Antibody changes against a STAS/SEC14 domain protein

The surface this antibody covers is made of short stretches of helix, the loops beside them and the C-terminal tail of a STAS/SEC14 domain-containing protein from Chloroflexota. Every structure and outcome here is a computed prediction, untested by experiment.

Target: MEWTVSFLSNQQIVVIQTHGVADQTSILEMVKIIPKTMAQYKSRRLLIDHSAISSVSGSIVDIYNRPQELREIGVPSSVKIAEVVLHAHKEHFAFLETVCRNRGFDFLIFDDRESAIQWLTNEPLM

Starting antibody Fv: VH: QVQLQQSDAELVKPGASVKISCKASGYTFSTSYIHWAKQKPEQGLEWIGYIDIYIGKTKYNEKFKGKATLTADKSSSTAYMQLNSLTSEDSAVYFCKRSNFDHWGQGTTLTVSS VL: DIQMTQSPASLSVSVGETVTITCRASENIYNDLAWYQQKQGKSPQLLVYAADFLADGVPSRFSGSGSGTQYSLKINSLQSEDFGSYYCQHDLDGTLTFGGGTRLEIK

Structure prediction before any mutation:
Amino acid sequence: MEWTVSFLSNQQIVVIQTHGVADQTSILEMVKIIPKTMAQYKSRRLLIDHSAISSVSGSIVDIYNRPQELREIGVPSSVKIAEVVLHAHKEHFAFLETVCRNRGFDFLIFDDRESAIQWLTNEPLM
Amino acid sequence: QVQLQQSDAELVKPGASVKISCKASGYTFSTSYIHWAKQKPEQGLEWIGYIDIYIGKTKYNEKFKGKATLTADKSSSTAYMQLNSLTSEDSAVYFCKRSNFDHWGQGTTLTVSS
Amino acid sequence: DIQMTQSPASLSVSVGETVTITCRASENIYNDLAWYQQKQGKSPQLLVYAADFLADGVPSRFSGSGSGTQYSLKINSLQSEDFGSYYCQHDLDGTLTFGGGTRLEIK
């Protein structure tokens, strides 16, 4: 899986656009860049756009462990996380959404980037 | 702007129940968490529990299981905490807060008098 | 399961002094720590999030630092409006854990 990082300066959103195969190893490699990138832009708004991935994989155990992996990598619970997902992958990401919210992450999935941005900006910055 | 407006102070007798409200505005209530905390006079903050309004899940500090019940009404953007079997130990200020770090209600003072 | 030990419990200081308040976790909390100020009769107000990020509108005389299990809040050149109570807090799996608090009083 490859990704690009950008920053929407008006909305104060860090954007990660992903491409290719999203498997457990490549997802964790992508997540590792988040703490430094969020610190660089002093932002608490994260958009991960998975609309260009070809496939997603991961076991139930991989998904259950994801919140702890986020903490160990250094993604704080104060970060508001929106993920844009294709309908074909929605079952996988909806389960991830539930698992992450059960562990205290402010995390939602969306069908499109516009809805994700609207949710991320529906409140003033801190 | 985000606001959490709590119900007015309550004066109640021992053994009664009370229901404290927390009305949210200025953000999307239906996808959020609401936490509740207790603070006795000149003492620290103690977490009671939360309600995840999006998935409909509640979680409680073990100390408050059976004492507190957390609910929410999406249509009125209001979270509620009911406290049962009140004693003088329940006399405190109670706060609601959003799951992110900065949005607290103004507090509701509960006085349980004998 | 993570215990938070905040110190000191109270501190009596003069305007213009520098104050350091510490918070120790029983295990690594991965910089997921906030500092709050609470004035008498008011709700808590956020000062610092993610260990060392200053919240909007908070004066630059406040700073957070630390990592792992050890965290600090520093107040340089203390002002009269800084007196009150201070709390650290972290989020453990959706559950909040507060430090015991520090009362900062005028000498």

Antibody residues carry H: for the heavy chain or L: for the light chain, and target residues have no prefix. Numbering is sequential along each chain and follows no antibody scheme.

At the start, CDR-H1 and CDR-H2 gather around R101 on a target helix. The light chain covers R71, E72 and the loop holding P76 and S77, and both chains reach the tail. Each variant is made from, and compared with, the best design so far, called the incumbent.

H:I55L, in CDR-H2, is predicted to strengthen binding. The isoleucine only grazes N102, whereas the leucine rests against T98 and R101. The two side chains are the same size, so moving the branch point away from the backbone probably improves the fit to the helix. At the tail, contact with M126 passes from H:F101 to H:D102. This variant becomes the incumbent.

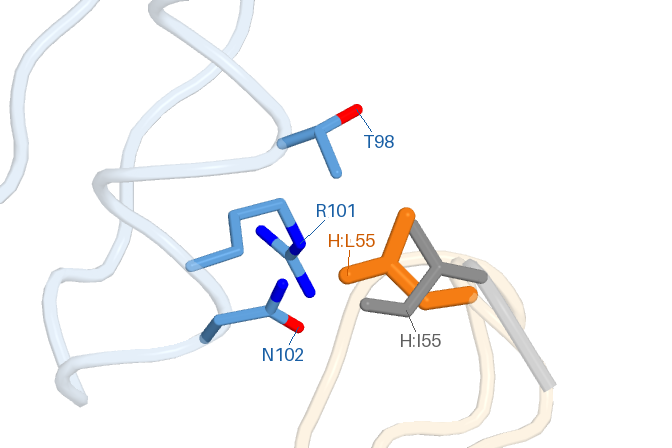
H:I55L with T98, R101 and N102, showing the old side chain in gray, the new one in orange and the target's residues in blue. Each close-up shows one of several predicted models, with close polar atoms joined by dashes; the text follows the consensus of the predictions, so the two can differ.

With H:S99N + L:D91S, one change in each CDR3, predicted binding is improved. H:S99 has no stable contact, and the longer asparagine just reaches D106. L:D91 hydrogen-bonds to S77, which the serine only brushes. Elsewhere, H:N100 gains a hydrogen bond to the G104 backbone, and the L:N28 backbone gains one to R71. The benefit may therefore be indirect, and it cannot be assigned to either change. Both are carried forward.

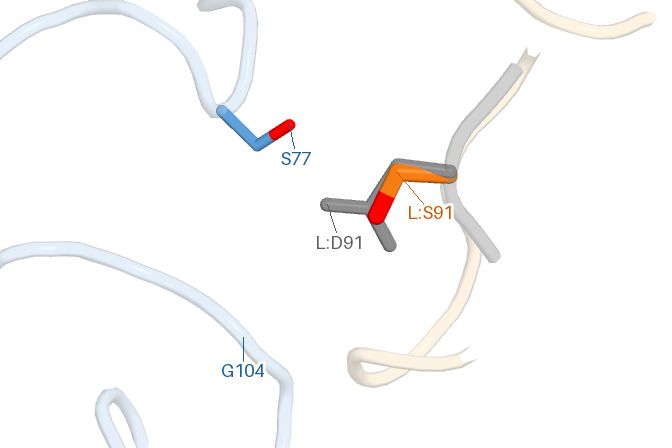
L:D91S with S77 and G104.

H:D52N + L:Y30M is predicted to bind far worse. In the incumbent, H:D52 in CDR-H2 forms a salt bridge with R101, and L:Y30 in CDR-L1 lies against R71 and E72. The variant docks differently, with the asparagine hydrogen-bonded to E72 and the methionine against N102. Losing the charge, the ring or both may remove an anchor that orients the antibody. Neither change is kept.

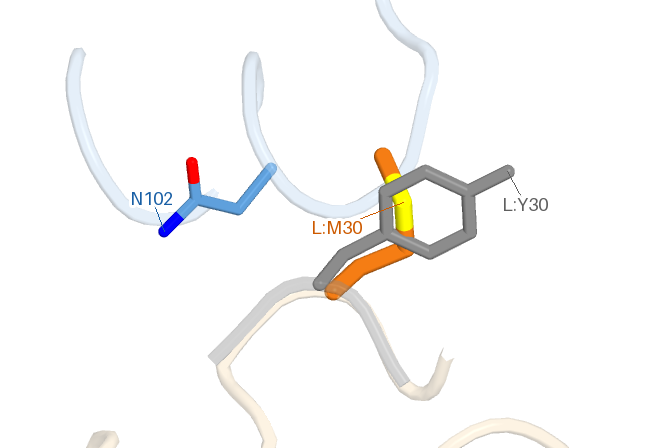
L:Y30M near N102, with the old binder laid onto the new pose.

The modelled interaction gets much weaker with H:L55T + L:D32H. Beforehand, H:L55 touches R101, while L:D32 in CDR-L1 fits against P76 and S77 and hydrogen-bonds to the backbone and side chain of S77. The variant cannot be placed reliably, so its contacts are unknown. Threonine offers less nonpolar surface and histidine may crowd the loop, but the two effects cannot be separated. The incumbent stays.

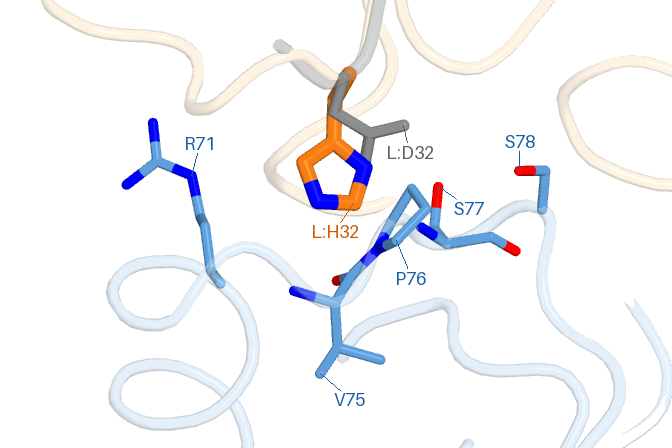
L:D32H with R71, V75, P76, S77 and S78, the variant laid onto the earlier pose.

L:Y49L, a framework change, leaves predicted binding about the same. Leucine keeps the tyrosine's contact with R44 and also meets S78. Around it, L:F53 shifts from A39 to R44 and H:L55 picks up T98, while H:D102 loses M126 and L:N28 loses its bond to R71. The aromatic ring seems dispensable here, but with no clear gain the tyrosine is retained.

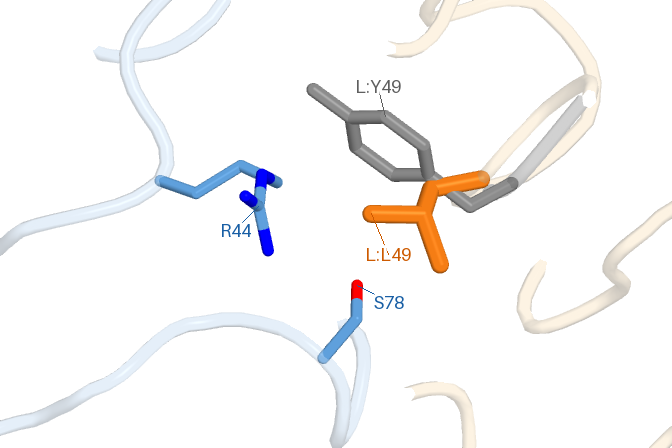
L:Y49L with R44 and S78.

Predicted binding is essentially unchanged by L:E27D in CDR-L1. The glutamate only skims R71, and the shorter aspartate makes no lasting contact. The charge is preserved and the position sits at the rim, so there is probably little to lose. The change is not adopted.

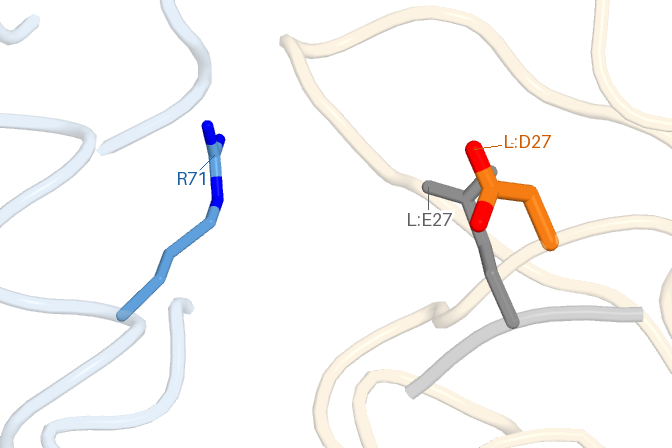
L:E27D with R71.

H:Y54E, in CDR-H2, is predicted to weaken binding. The tyrosine hydrogen-bonds to E97 and lies across E97, R101 and L108. Glutamate still touches R101 and L108, but it brings a negative charge close to E97. An acid can look attractive beside an arginine, yet here it likely trades a hydrogen bond for repulsion. The tyrosine stays.

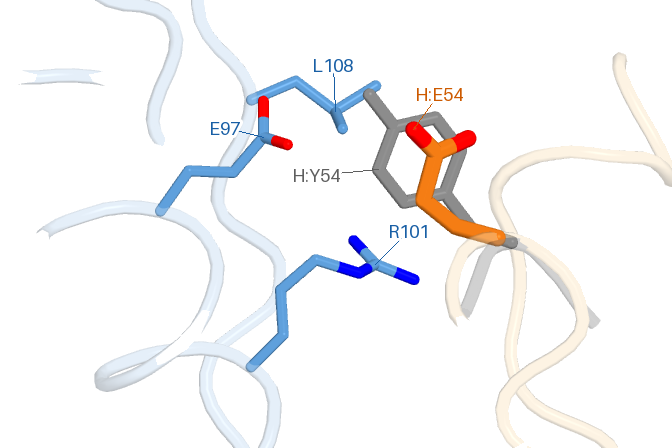
H:Y54E with E97, R101 and L108.

With H:K57L, also in CDR-H2, the modelled interaction is about as strong as before. Lysine rests on N102 and hydrogen-bonds to it, whereas leucine hardly reaches it. That bond seems worth little, as is common when water can satisfy both partners. The incumbent is retained.

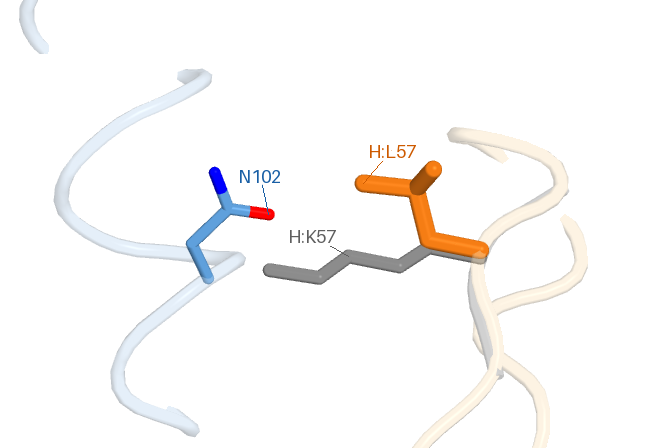
H:K57L with N102.

L:Y30E is predicted to weaken binding greatly. The tyrosine covers both R71 and E72, while glutamate touches only R71 and forms no salt bridge with it. Farther away, H:K57 lets go of N102 and H:F101 of S77. A plausible reading is that losing the broad ring and adding an acid near E72 unsettles the wider interface. The change is dropped.

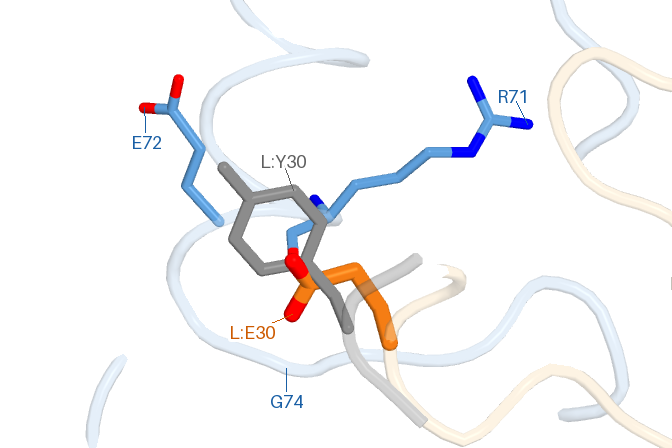
L:Y30E with R71, E72 and G74.

For L:Y30G + L:G94P, predicted binding is reduced. Glycine leaves only a faint touch on R71 where the tyrosine spanned R71 and E72. In CDR-L3, proline settles against G104, where L:G94 lightly touched R103 and G104. The missing ring is a likely cost, in line with the other replacements of L:Y30, though proline's backbone constraint may also matter. The incumbent stands.

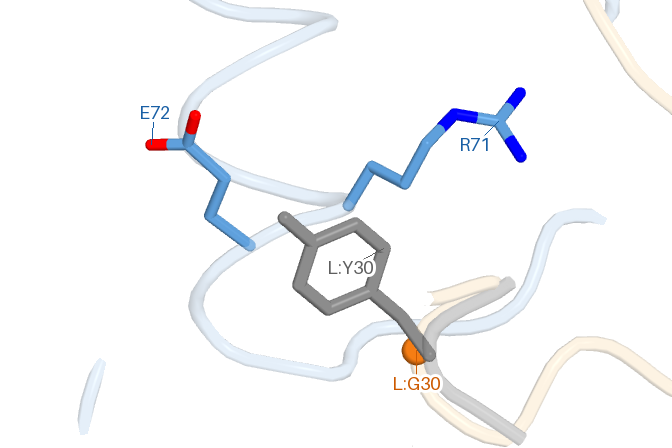
L:Y30G with R71 and E72.

H:K57V is predicted to bind about as well as the incumbent. Valine gives up the lysine's hydrogen bond and only grazes N102, while H:L55 gains contact with T98 and L:D56 loses M126. Together with the leucine result, this suggests a tolerant position. Lysine remains.

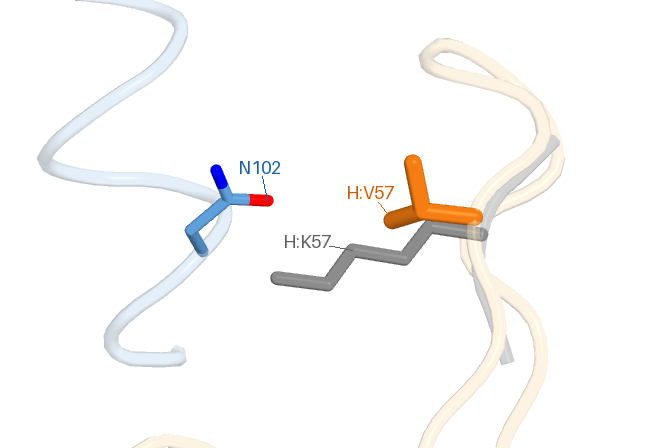
H:K57V with N102.

H:Y33F + L:F53Q sharply reduces predicted binding. In the incumbent, H:Y33 in CDR-H1 lies against R101 and G104 and hydrogen-bonds to the backbones of R101 and F105. L:F53 in CDR-L2 rests on A39. One change removes a hydroxyl and the other replaces a nonpolar ring with an amide, but the variant has no trustworthy placement, so its contacts cannot show which matters. It is set aside.

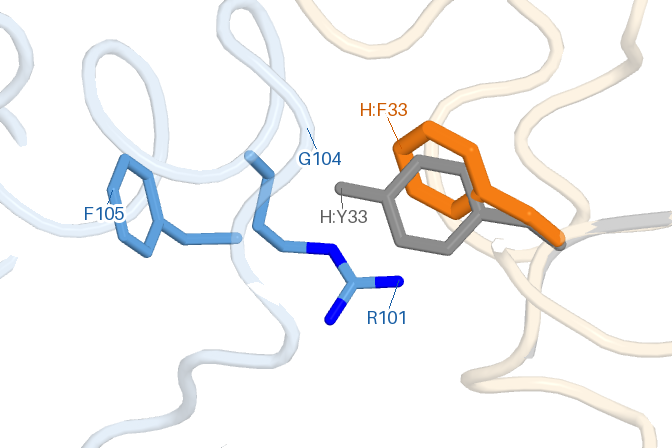
H:Y33F with R101, G104 and F105, the variant laid onto the earlier pose.

With H:Y33F + L:F53M, the modelled interaction gets stronger. H:F33 lacks the tyrosine's hydrogen bonds but sits against F105 as well as R101 and G104. L:M53 keeps the contact with A39 and extends to K42, while H:D102 loses M126. This variant differs from the previous one only at L:53, so alongside H:F33, methionine is much preferred to glutamine. Its flexible, nonpolar chain probably suits the alanine and the hydrocarbon stem of the lysine. Which change produces the gain over the incumbent is unresolved, and both are carried forward.

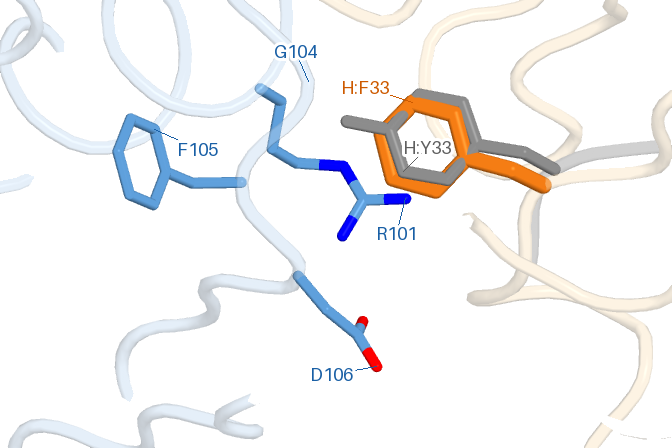
H:Y33F with R101, G104, F105 and D106.

H:S32T + L:G94K is predicted to bind much worse. In CDR-H1, the serine brushes R101, and the threonine brushes R101 and E123. L:G94 makes a backbone-to-backbone hydrogen bond with R103 in the incumbent, whereas lysine holds no stable contact. H:F33 also loses G104, H:F101 loses S77 and L:N28 loses its bond to R71. New packing of H:T31 against W119 and a salt bridge from L:D93 to R71 do not compensate. Glycine may permit a loop shape that lysine disfavors, although the threonine could share the blame. Neither is kept.

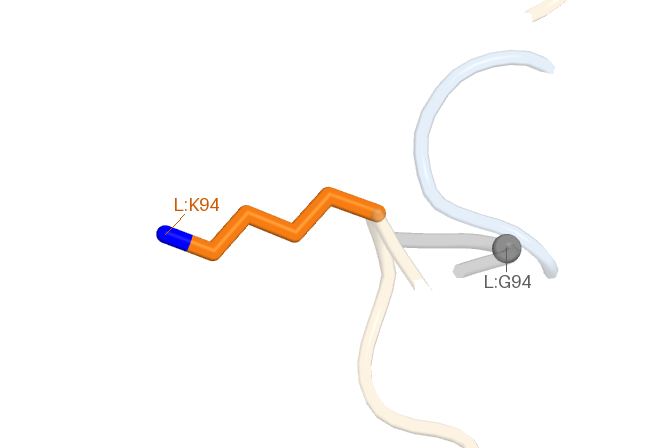
L:G94K, with the old binder laid onto the new pose and no target residue close enough to draw.

Predicted binding is greatly reduced by H:D52Y + H:Y54L. The pair removes the salt bridge to R101 and the ring that covers E97, R101 and L108 and bonds to E97. The antibody takes up another position, with H:Y52 against E69 and E72 and H:L54 against the target's L28 and K32. This suggests that one or both original residues hold CDR-H2 on its helix. The incumbent stays.

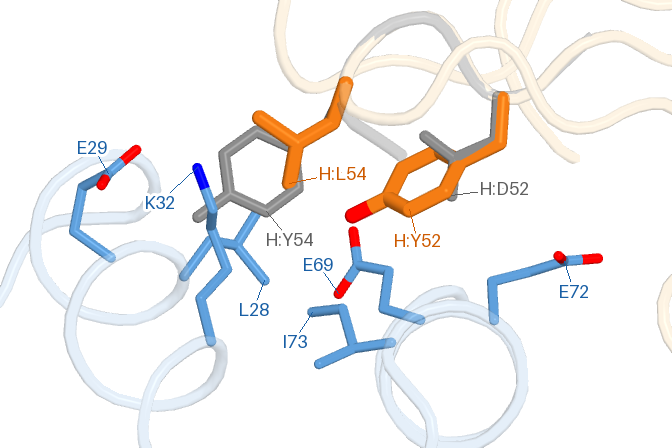
H:D52Y + H:Y54L with L28, E29, K32, E69, E72 and I73, the old binder laid onto the new pose.

With H:D52S + L:Y49E, the modelled interaction becomes far weaker. Serine scarcely reaches R101, so the aspartate's salt bridge is gone. Glutamate only skims R44 and S78, where the tyrosine lay against both, and H:K57 loses its packing against N102. Every variant that replaces H:D52 fares badly, which points to the salt bridge, but each also carries a second change. The pair is not adopted.

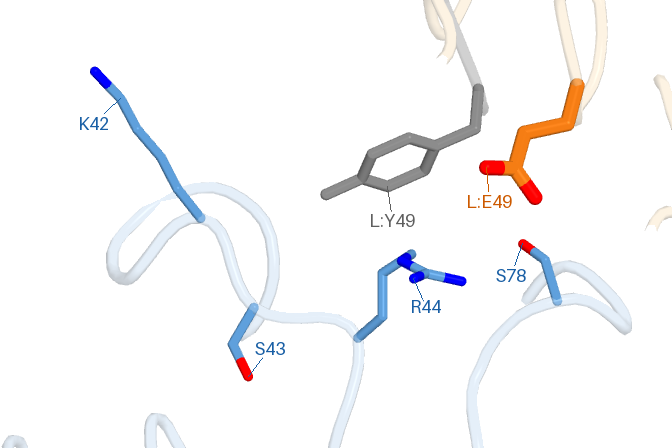
L:Y49E with K42, S43, R44 and S78.

The best design overall carries H:Y33F + H:I55L + H:S99N + L:F53M + L:D91S. It is predicted to bind far better than the starting antibody, and its interface is modelled with confidence.

Final design: VH: QVQLQQSDAELVKPGASVKISCKASGYTFSTSFIHWAKQKPEQGLEWIGYIDIYLGKTKYNEKFKGKATLTADKSSSTAYMQLNSLTSEDSAVYFCKRNNFDHWGQGTTLTVSS VL: DIQMTQSPASLSVSVGETVTITCRASENIYNDLAWYQQKQGKSPQLLVYAADMLADGVPSRFSGSGSGTQYSLKINSLQSEDFGSYYCQHSLDGTLTFGGGTRLEIK

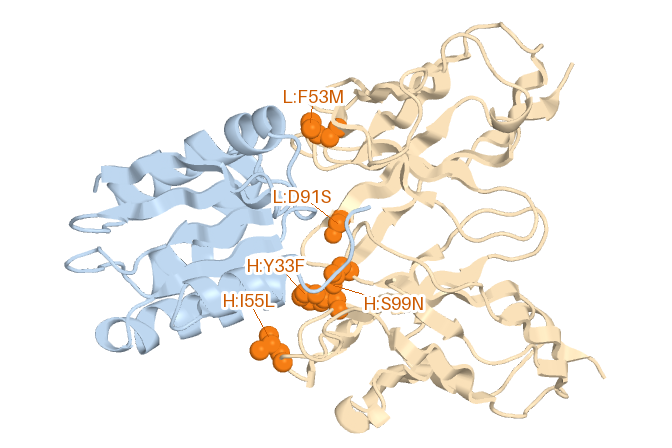
The whole final complex, with the target in pale blue, the binder in pale orange and the side chains that differ from the start as orange spheres.

The predictions favor a binder that surrounds R101 with complementary side chains: an acid at H:52 for the salt bridge, an aromatic ring at H:33, a tyrosine at H:54 that also bonds to E97, and a leucine at H:55 against the helix. Single changes support the choices at H:54 and H:55, while those at H:33 and H:52 rest on paired changes. Nearby, H:N99 and H:N100 supply hydrogen bonds to D106, S77 and the G104 backbone, accompanied by a small serine at L:91.

On the light chain, the predictions favor tyrosine at L:30 across R71 and E72. More tentatively, they favor aspartate at L:32 for S77, a nonpolar side chain such as methionine at L:53, and glycine at L:94 beside the R103 backbone. There is room to vary H:57, L:27 accepts either acid, and L:49 accepts tyrosine or leucine. The predictions disfavor acids in place of the tyrosines beside E72 and E97, glutamine at L:53 alongside H:F33, and combinations that give up the salt bridge to R101.